# Editing an antibody Fv against a Deinococcus HicA toxin

The target is a type II toxin-antitoxin system HicA family toxin from Deinococcus.

Target sequence: MPMMLMKLSIPTAHHFRKYLLDNGFELHPGRGKGDHEVWVHPEDHTRRVVLDAGRKTPKIGTFKQMLRTGRLNEADFRQA

Starting Fv, numbered sequentially along each chain: VH: EVKLVESEGGLVQPGSSMKFSCTASGFTFSNVNMAWVRQVPGKGLEWVANIYVQNGATDYLDSLKSRFIISRDNAKNILYLQMSSLKSEDTATYYCARLDKYITMDYWGQGTTLTVSS VL: DIVMTQSQKFMSTSVGDRVSVTCKASQNVYNFLAWYQQKPGQSPKALIYSATSRYSGVPDRFTGSGSGTDFTLTINNVQSEDLAYFCQQLDNNRWTFGGGTKLEIK

In silico complex, binder last:
């Protein structure tokens, strides 16, 4: 498939939590108020994701930032 | 024994460039996130930049990102800070630091002083 | 940006006293907070990670407490020396330090 035909498939918050778990992230026990969750990698706390659980699917810019701050692979979310 | 040794500091004119190096020993350098932090004498600490093991990502203090570049040579165990377009407010002692898994700077070099003066 | 405020820049104390150094974050930083000690002419030394946990080799007279926005480093049995203490937030990629608190020992 040409690169321009592959698109980024933004997961629901539910599916993204499974992805974070599969990549070794843990929900931080000292969460702030509201629907925000903080996910942190136990072996490198600089790898973190802030997830808005009150939104079913994040906007594309927020999703890309979540991948950047978690240092996660955008390619895992592209379909041929 | 963990050691972090910064290269010699200097006195430079405004607009100049300078590159600091930090030689690491006593740990597996390639597995560790690293940072630069600076301190003006008698004032607080200011974070400058981080470089991460995972995918080689970097973060910078926003006001510095156009002028400063953090990099590393894992084969030589050296962390670098390239600074360009230096200003008088860049005068400080610069520390390299090792980050642990809690992001805390658990080991610091002895520091190296940059003076930017006409 | 998250601002870290150490409201007391200087504190006068005596050897053997108990002092509390405070640090306030402008927004919730959870437990992502570190404390450092700096002696005159030396680089900082890490004391506390994750707001309350001491590094190996740090005496138990140092106690970190608090979470969210209000944090305290309590120092029991203050030793002789002028020392500075800094907090640092580690919640976002700005890694902001507090302005520091210097103990002046009489």

All structures here, and all verdicts on whether binding rises, falls or holds, are computed rather than measured.

## Mutant 1

What does heavy A57L/light L90I do in CDR-H2 and CDR-L3?

Result: The pair is predicted to weaken binding, so the starting design remains the running best. The larger heavy L57 keeps alanine's contact with target R71 and also reaches R68. However, light I90 loses leucine's backbone hydrogen bond to target R48, and light Y30 leaves target G30. These losses may outweigh the new heavy-chain hydrogen bonds to target T46, R68 and R71.

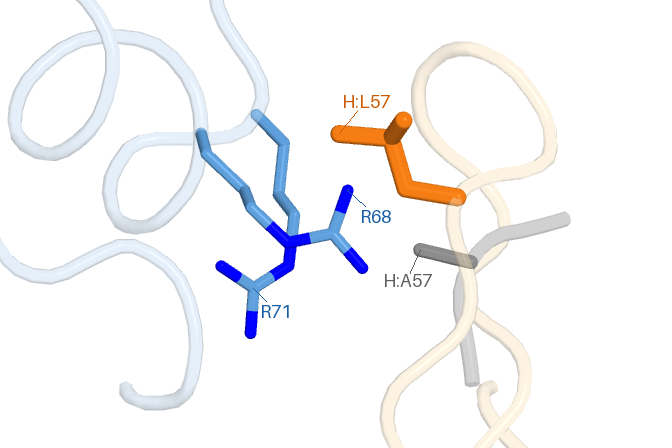
Heavy A57L near target R68 and R71, with the old side chain gray, the new one orange and target residues blue. In every panel, a dashed line is a polar contact in that particular model; a bond that most other predictions lack is treated as absent in the text.

## Mutant 2

How does light F32M, in CDR-L1, compare with the start?

Result: This edit is predicted to strengthen binding and is carried forward. Phenylalanine rests against target H28 and R48, whereas methionine lies against target R31. A flexible chain may fit more easily beside this arginine-bearing loop, though the contacts alone do not explain the gain.

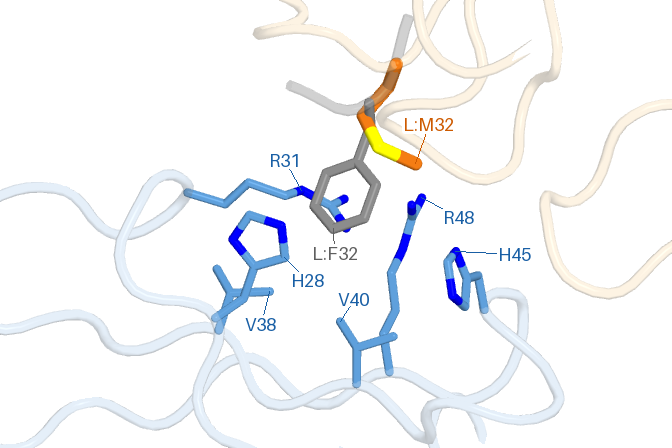
Light F32M with target H28, R31, V38, V40, H45 and R48.

## Mutant 3

What follows from heavy Y52Q/heavy K101Y/light Y30E, spread over three loops?

Result: Predicted binding falls sharply, and the mutant is dropped. In the running best, heavy Y52 lies against target T46 and R71, and light Y30 against target G30 and R31. Heavy K101 touches target E43 and shares a backbone hydrogen bond with H45. The mutant cannot be placed reliably on the target. Losing two aromatic surfaces and a positive charge near an acidic loop could all contribute.

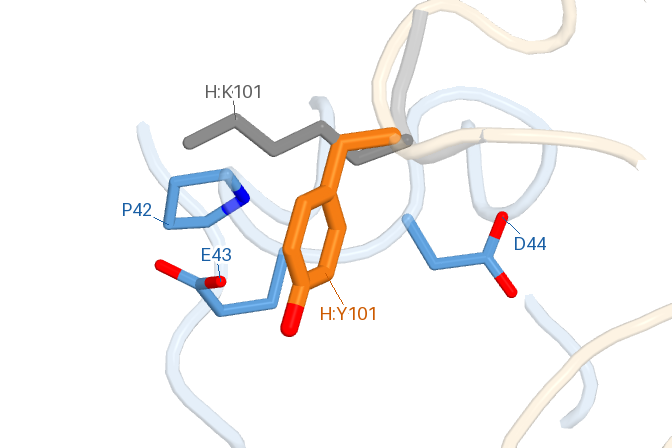
Heavy K101Y overlaid on the earlier pose, near target P42, E43 and D44.

## Mutant 4

What happens when heavy D59N turns a CDR-H2 acid into an amide?

Result: The edit is predicted to weaken binding greatly and is not kept. Heavy D59 forms a salt bridge with target R68 in the running best, and with asparagine no dependable binding arrangement emerges. The two side chains are nearly the same size, so the missing charge is the likely cause.

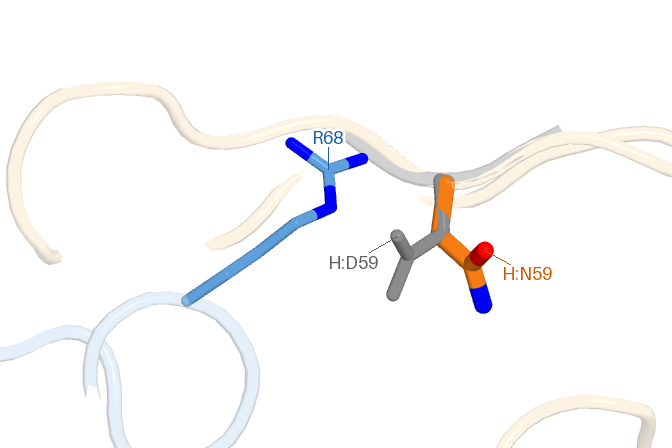
Heavy D59N overlaid on the earlier pose, beside target R68.

## Mutant 5

How does heavy Y102L/light D91N/light N93S fare in the two CDR3 loops?

Result: A large loss of binding is predicted, leaving the running best unchanged. Before the edits, heavy Y102 rests on target H45, while light D91 makes a salt bridge with target R31 and backbone hydrogen bonds to R31 and R48. Light N93 has no consistent partner. The mutant's placement is uncertain, but the lost ring and lost charge are both plausible causes.

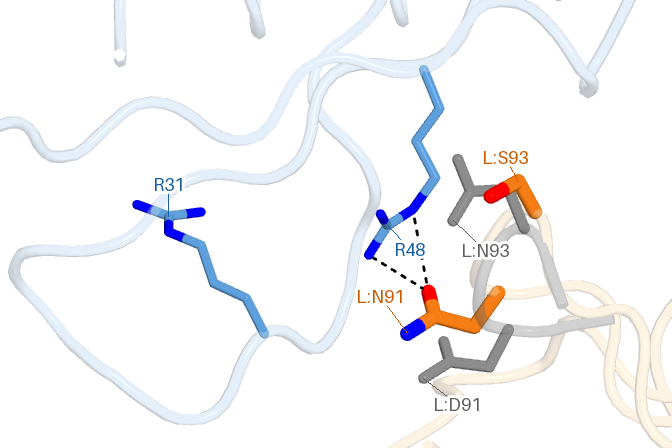
Light D91N/light N93S with target R31 and R48.

## Mutant 6

What is the effect of heavy K101H alone, in CDR-H3?

Result: Histidine is predicted to weaken binding severely and is rejected. It retains a backbone hydrogen bond to target H45 but loses lysine's contact with target E43. A long, positive side chain may suit the acidic E43 and D44 region better than a short, mostly neutral ring. The one lost contact does not readily explain so large a drop.

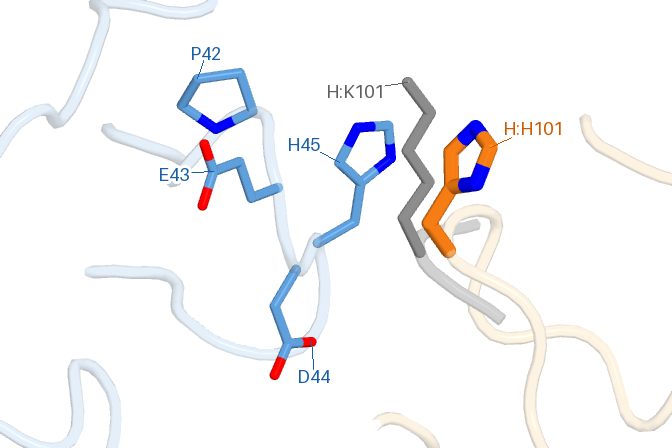
Heavy K101H beside target P42, E43, D44 and H45.

## Mutant 7

What does heavy Y52H/light D91N do in CDR-H2 and CDR-L3?

Result: Modelled binding is much weaker, and neither edit is kept. Heavy H52 preserves tyrosine's packing against target T46 and R71 and adds hydrogen bonds to both. Light N91 hydrogen-bonds to target R48 but loses aspartate's salt bridge and backbone bond to R31. Gains elsewhere, including a salt bridge from heavy D59 to target R71, do not rescue the mutant. The lost charge is a suspect, although neither edit is isolated.

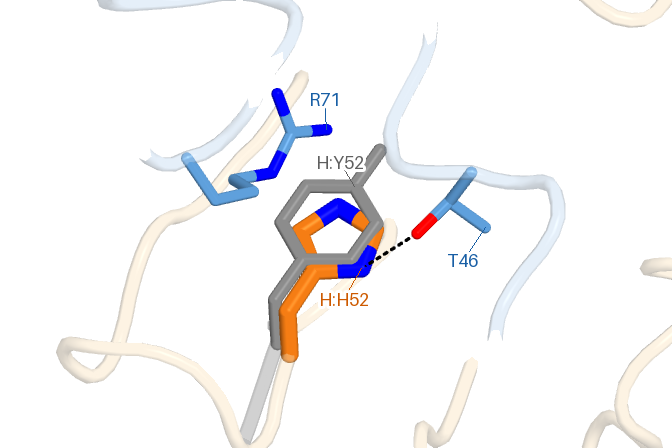
Heavy Y52H with target T46 and R71.

## Mutant 8

How does heavy N33H, in CDR-H1, change binding?

Result: It is predicted to weaken binding, so asparagine stays. Histidine keeps the hydrogen bond to target D44, adds one to T46 and packs against both. Heavy K101 also gains a salt bridge with target E43. Meanwhile, heavy Q54 leaves target R47, and heavy N55 loses its hydrogen bond to the target R71 backbone. The bulkier ring may improve its own contacts at the expense of CDR-H2.

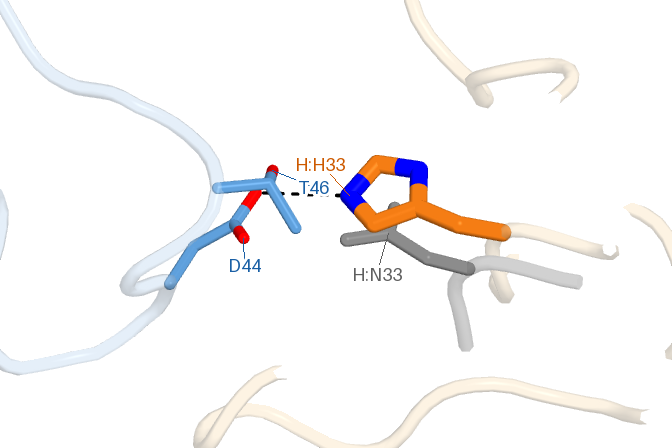
Heavy N33H with target D44 and T46.

## Mutant 9

What comes of heavy I103G/light Y30M, in CDR-H3 and CDR-L1?

Result: Together they are predicted to strengthen binding, and this mutant becomes the running best. Heavy I103 packs against target H45 and T46, whereas glycine only grazes T46. Light M30 keeps tyrosine's contacts with target G30 and R31 and extends to H28 and V38.

Hydrogen bonds form from heavy N33 to target T46 and from light N31 to target H28. Light M32 gains contact with target R48, while heavy K101 loses target E43. Methionine may follow the surface better and glycine may relieve crowding, but the credit cannot be divided.

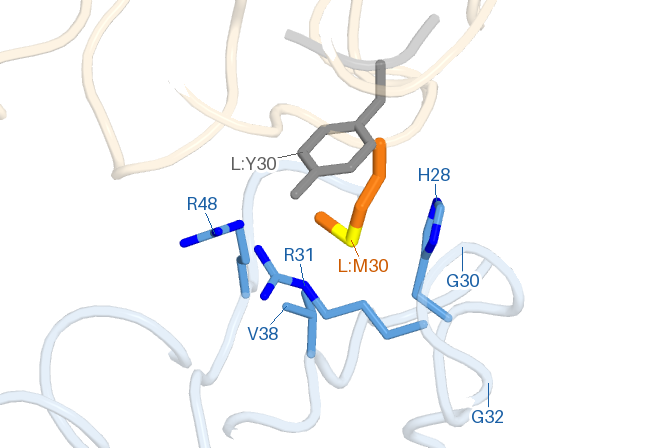
Light Y30M with target H28, G30, R31, G32, V38 and R48.

## Mutant 10

How does heavy Y102H/light M32L/light D91R compare with the running best?

Result: The combination is predicted to weaken binding drastically and is discarded. It alters the packing of heavy Y102 on target H45 and of light M32 on target R48, and replaces light D91, now the salt-bridge partner of R48. No trustworthy complex is obtained. Repulsion between arginines is a reasonable guess, though the other edits may contribute.

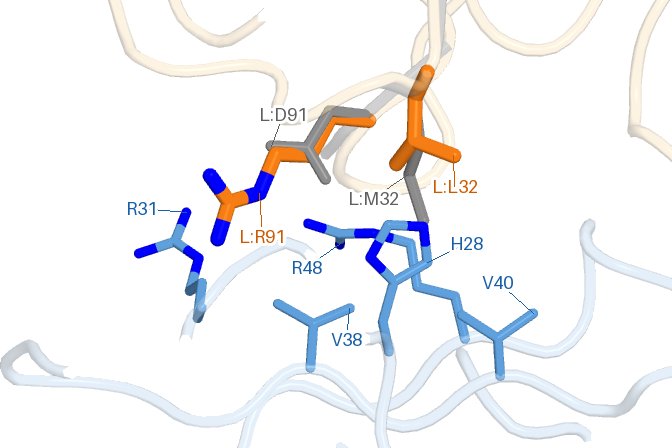
Light M32L/light D91R overlaid on the earlier pose, near target H28, R31, V38, V40 and R48.

## Mutant 11

What happens with heavy K101F/heavy G103K/light M32F, in CDR-H3 and CDR-L1?

Result: Predicted binding drops steeply, so the running best stands. There, heavy K101 bonds backbone to backbone with target H45, heavy G103 skims target T46, and light M32 meets target R48. The mutant has no reliable docked position. A ring and a long lysine may crowd CDR-H3 against the target loop, but no single edit can be blamed.

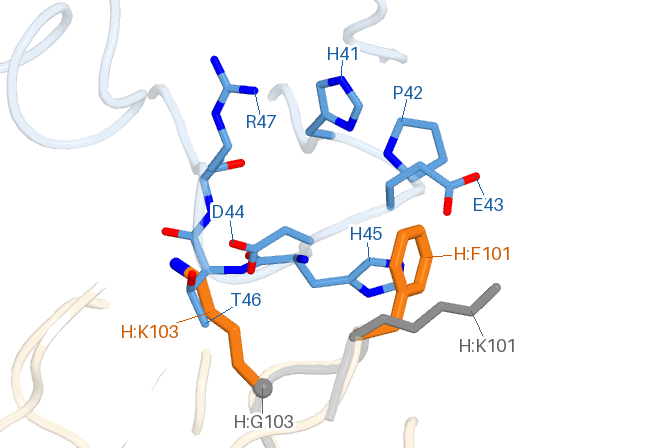
Heavy K101F/heavy G103K overlaid on the earlier pose, along target H41 through R47.

## Mutant 12

What does heavy N55Q/heavy T58Y/heavy Y102S do in CDR-H2 and CDR-H3?

Result: These edits are predicted to weaken binding and are set aside. Heavy Q55 loses asparagine's contact with target R71, and the small heavy S102 hardly reaches target H45, which tyrosine covers. Heavy position 58 goes from brushing target R68 to making a backbone hydrogen bond with it, and heavy Q54 gains a hydrogen bond to target R71. Packing is also lost at target T46, R48 and T69, which may outweigh those additions.

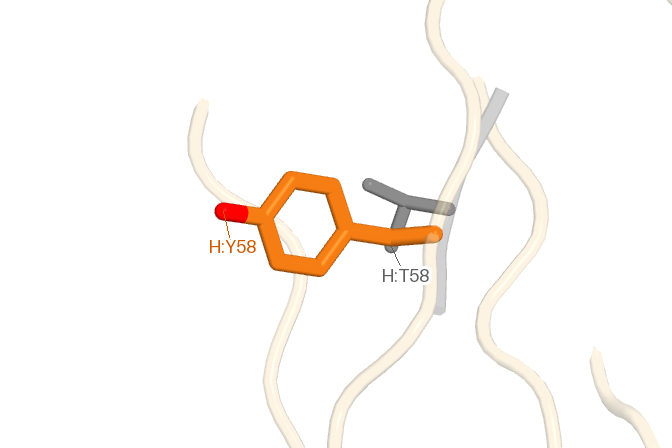
Heavy T58Y, with no target residue near enough to be drawn.

## Mutant 13

How does heavy N33V/heavy N55Q/heavy T58E fare in CDR-H1 and CDR-H2?

Result: Much weaker binding is predicted, and nothing is carried forward. In the running best, heavy N33 hydrogen-bonds to target D44 and T46, heavy N55 touches target R71, and heavy T58 just reaches target R68. The mutant's position is unresolved. Valine's side chain cannot form hydrogen bonds, which offers one possible explanation.

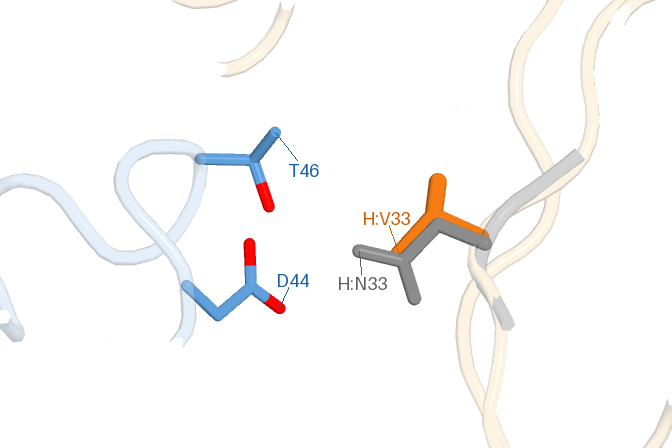
Heavy N33V overlaid on the earlier pose, beside target D44 and T46.

## Mutant 14

What follows from heavy Y52N/heavy Y102R, in CDR-H2 and CDR-H3?

Result: The pair is predicted to weaken binding by a wide margin and is dropped. It removes the rings that lie against target T46 and R71 (heavy Y52) and target H45 (heavy Y102), and no convincing complex remains. A short amide and a flexible, charged chain probably replace those broad surfaces poorly.

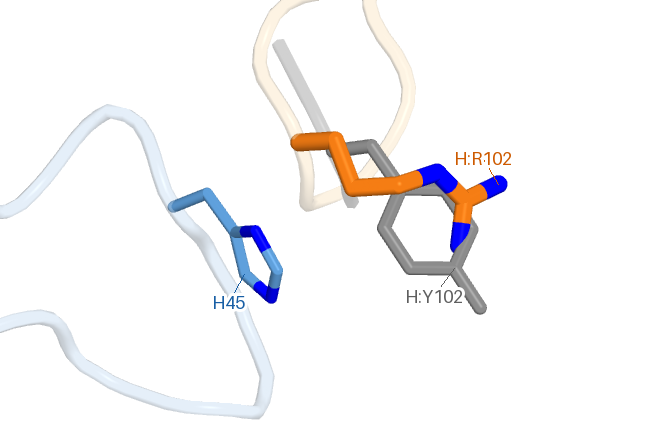
Heavy Y102R overlaid on the earlier pose, beside target H45.

## Mutant 15

What is the effect of heavy N55A/heavy Y102W/light M32F, in CDR-H2, CDR-H3 and CDR-L1?

Result: This mutant is predicted to strengthen binding and takes over as the running best. Heavy A55 gives up asparagine's contact with target R71, while heavy Q54 gains a hydrogen bond to R71 and leaves target R47. Heavy W102 keeps the contact with target H45, using a larger ring system. Light F32 trades methionine's contact with target R48 for H28 and the strand residues V38 and V40.

Better aromatic packing may explain the gain. Because methionine is favored in mutant 2, phenylalanine either depends on its new surroundings or is carried by the other edits.

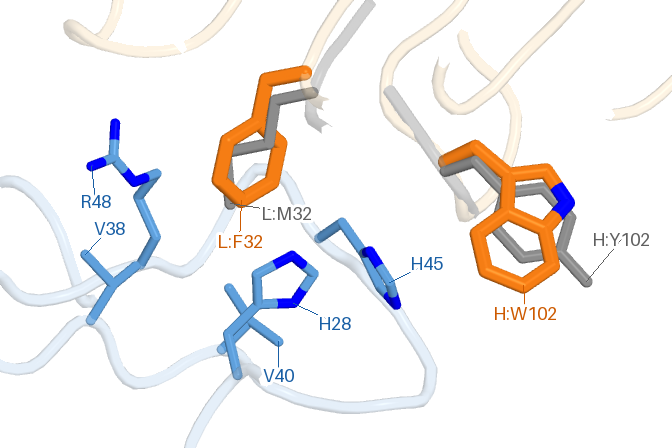
Light M32F/heavy Y102W with target H28, V38, V40, H45 and R48.

## Mutant 16

What does light D91R do on its own in CDR-L3?

Result: The edit is predicted to weaken binding substantially and is not kept. Aspartate forms salt bridges with target K33 and R48, plus a backbone hydrogen bond to R48. Arginine loses all of these and only brushes target V38 and R48, and the binder shifts on the target. A longer, positive side chain is probably repelled by this basic patch.

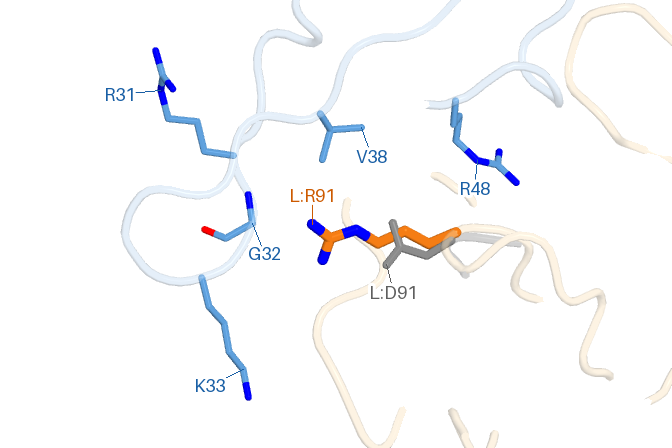
Light D91R with target R31, G32, K33, V38 and R48.

## The final design

Mutant 15 is the best overall, with a confidently modelled interface and far stronger predicted binding than the start. Its net edits are heavy N55A/heavy Y102W/heavy I103G/light Y30M, since light position 32 has returned to phenylalanine.

Final sequence: VH: EVKLVESEGGLVQPGSSMKFSCTASGFTFSNVNMAWVRQVPGKGLEWVANIYVQAGATDYLDSLKSRFIISRDNAKNILYLQMSSLKSEDTATYYCARLDKWGTMDYWGQGTTLTVSS VL: DIVMTQSQKFMSTSVGDRVSVTCKASQNVMNFLAWYQQKPGQSPKALIYSATSRYSGVPDRFTGSGSGTDFTLTINNVQSEDLAYFCQQLDNNRWTFGGGTKLEIK

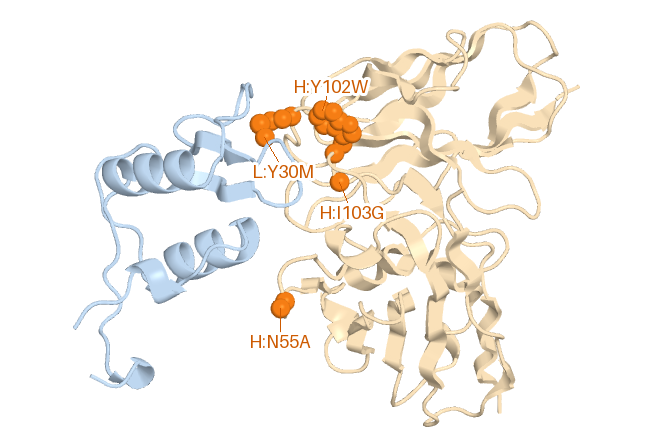
The final complex, with the target pale blue, the binder pale orange and side chains that differ from the start as orange spheres.

## What this target wants

The predictions favor an acid at light 91, facing target K33 and R48. They also favor keeping heavy D59, although its earlier salt bridge with target R68 is not among the final contacts.

Along the target loop from E43 to T46, they favor a compact polar heavy N33 for D44 and T46, lysine at heavy 101, and a large aromatic at heavy 102 against H45. Heavy Y52 covers target T46 and R71, with heavy Q54 hydrogen-bonding to R71. Light M30 and F32 supply nonpolar packing around target H28, V38 and V40, while light N31 hydrogen-bonds to H28. Small residues fit at heavy 55 and 103. The preferences at heavy 52, 55, 102 and 103 and light 30 rest on combined edits, and that at light 32 may depend on context.

The predictions argue against reversing the charge at light 91, neutralizing heavy 59, or placing histidine at heavy 33 or 101. Every mutant that neutralizes light 91 or removes the ring at heavy 52 or 102 also fares worse, though always alongside other edits. Extra hydrogen bonds alone are a poor guide, since several mutants gain them and still lose predicted binding.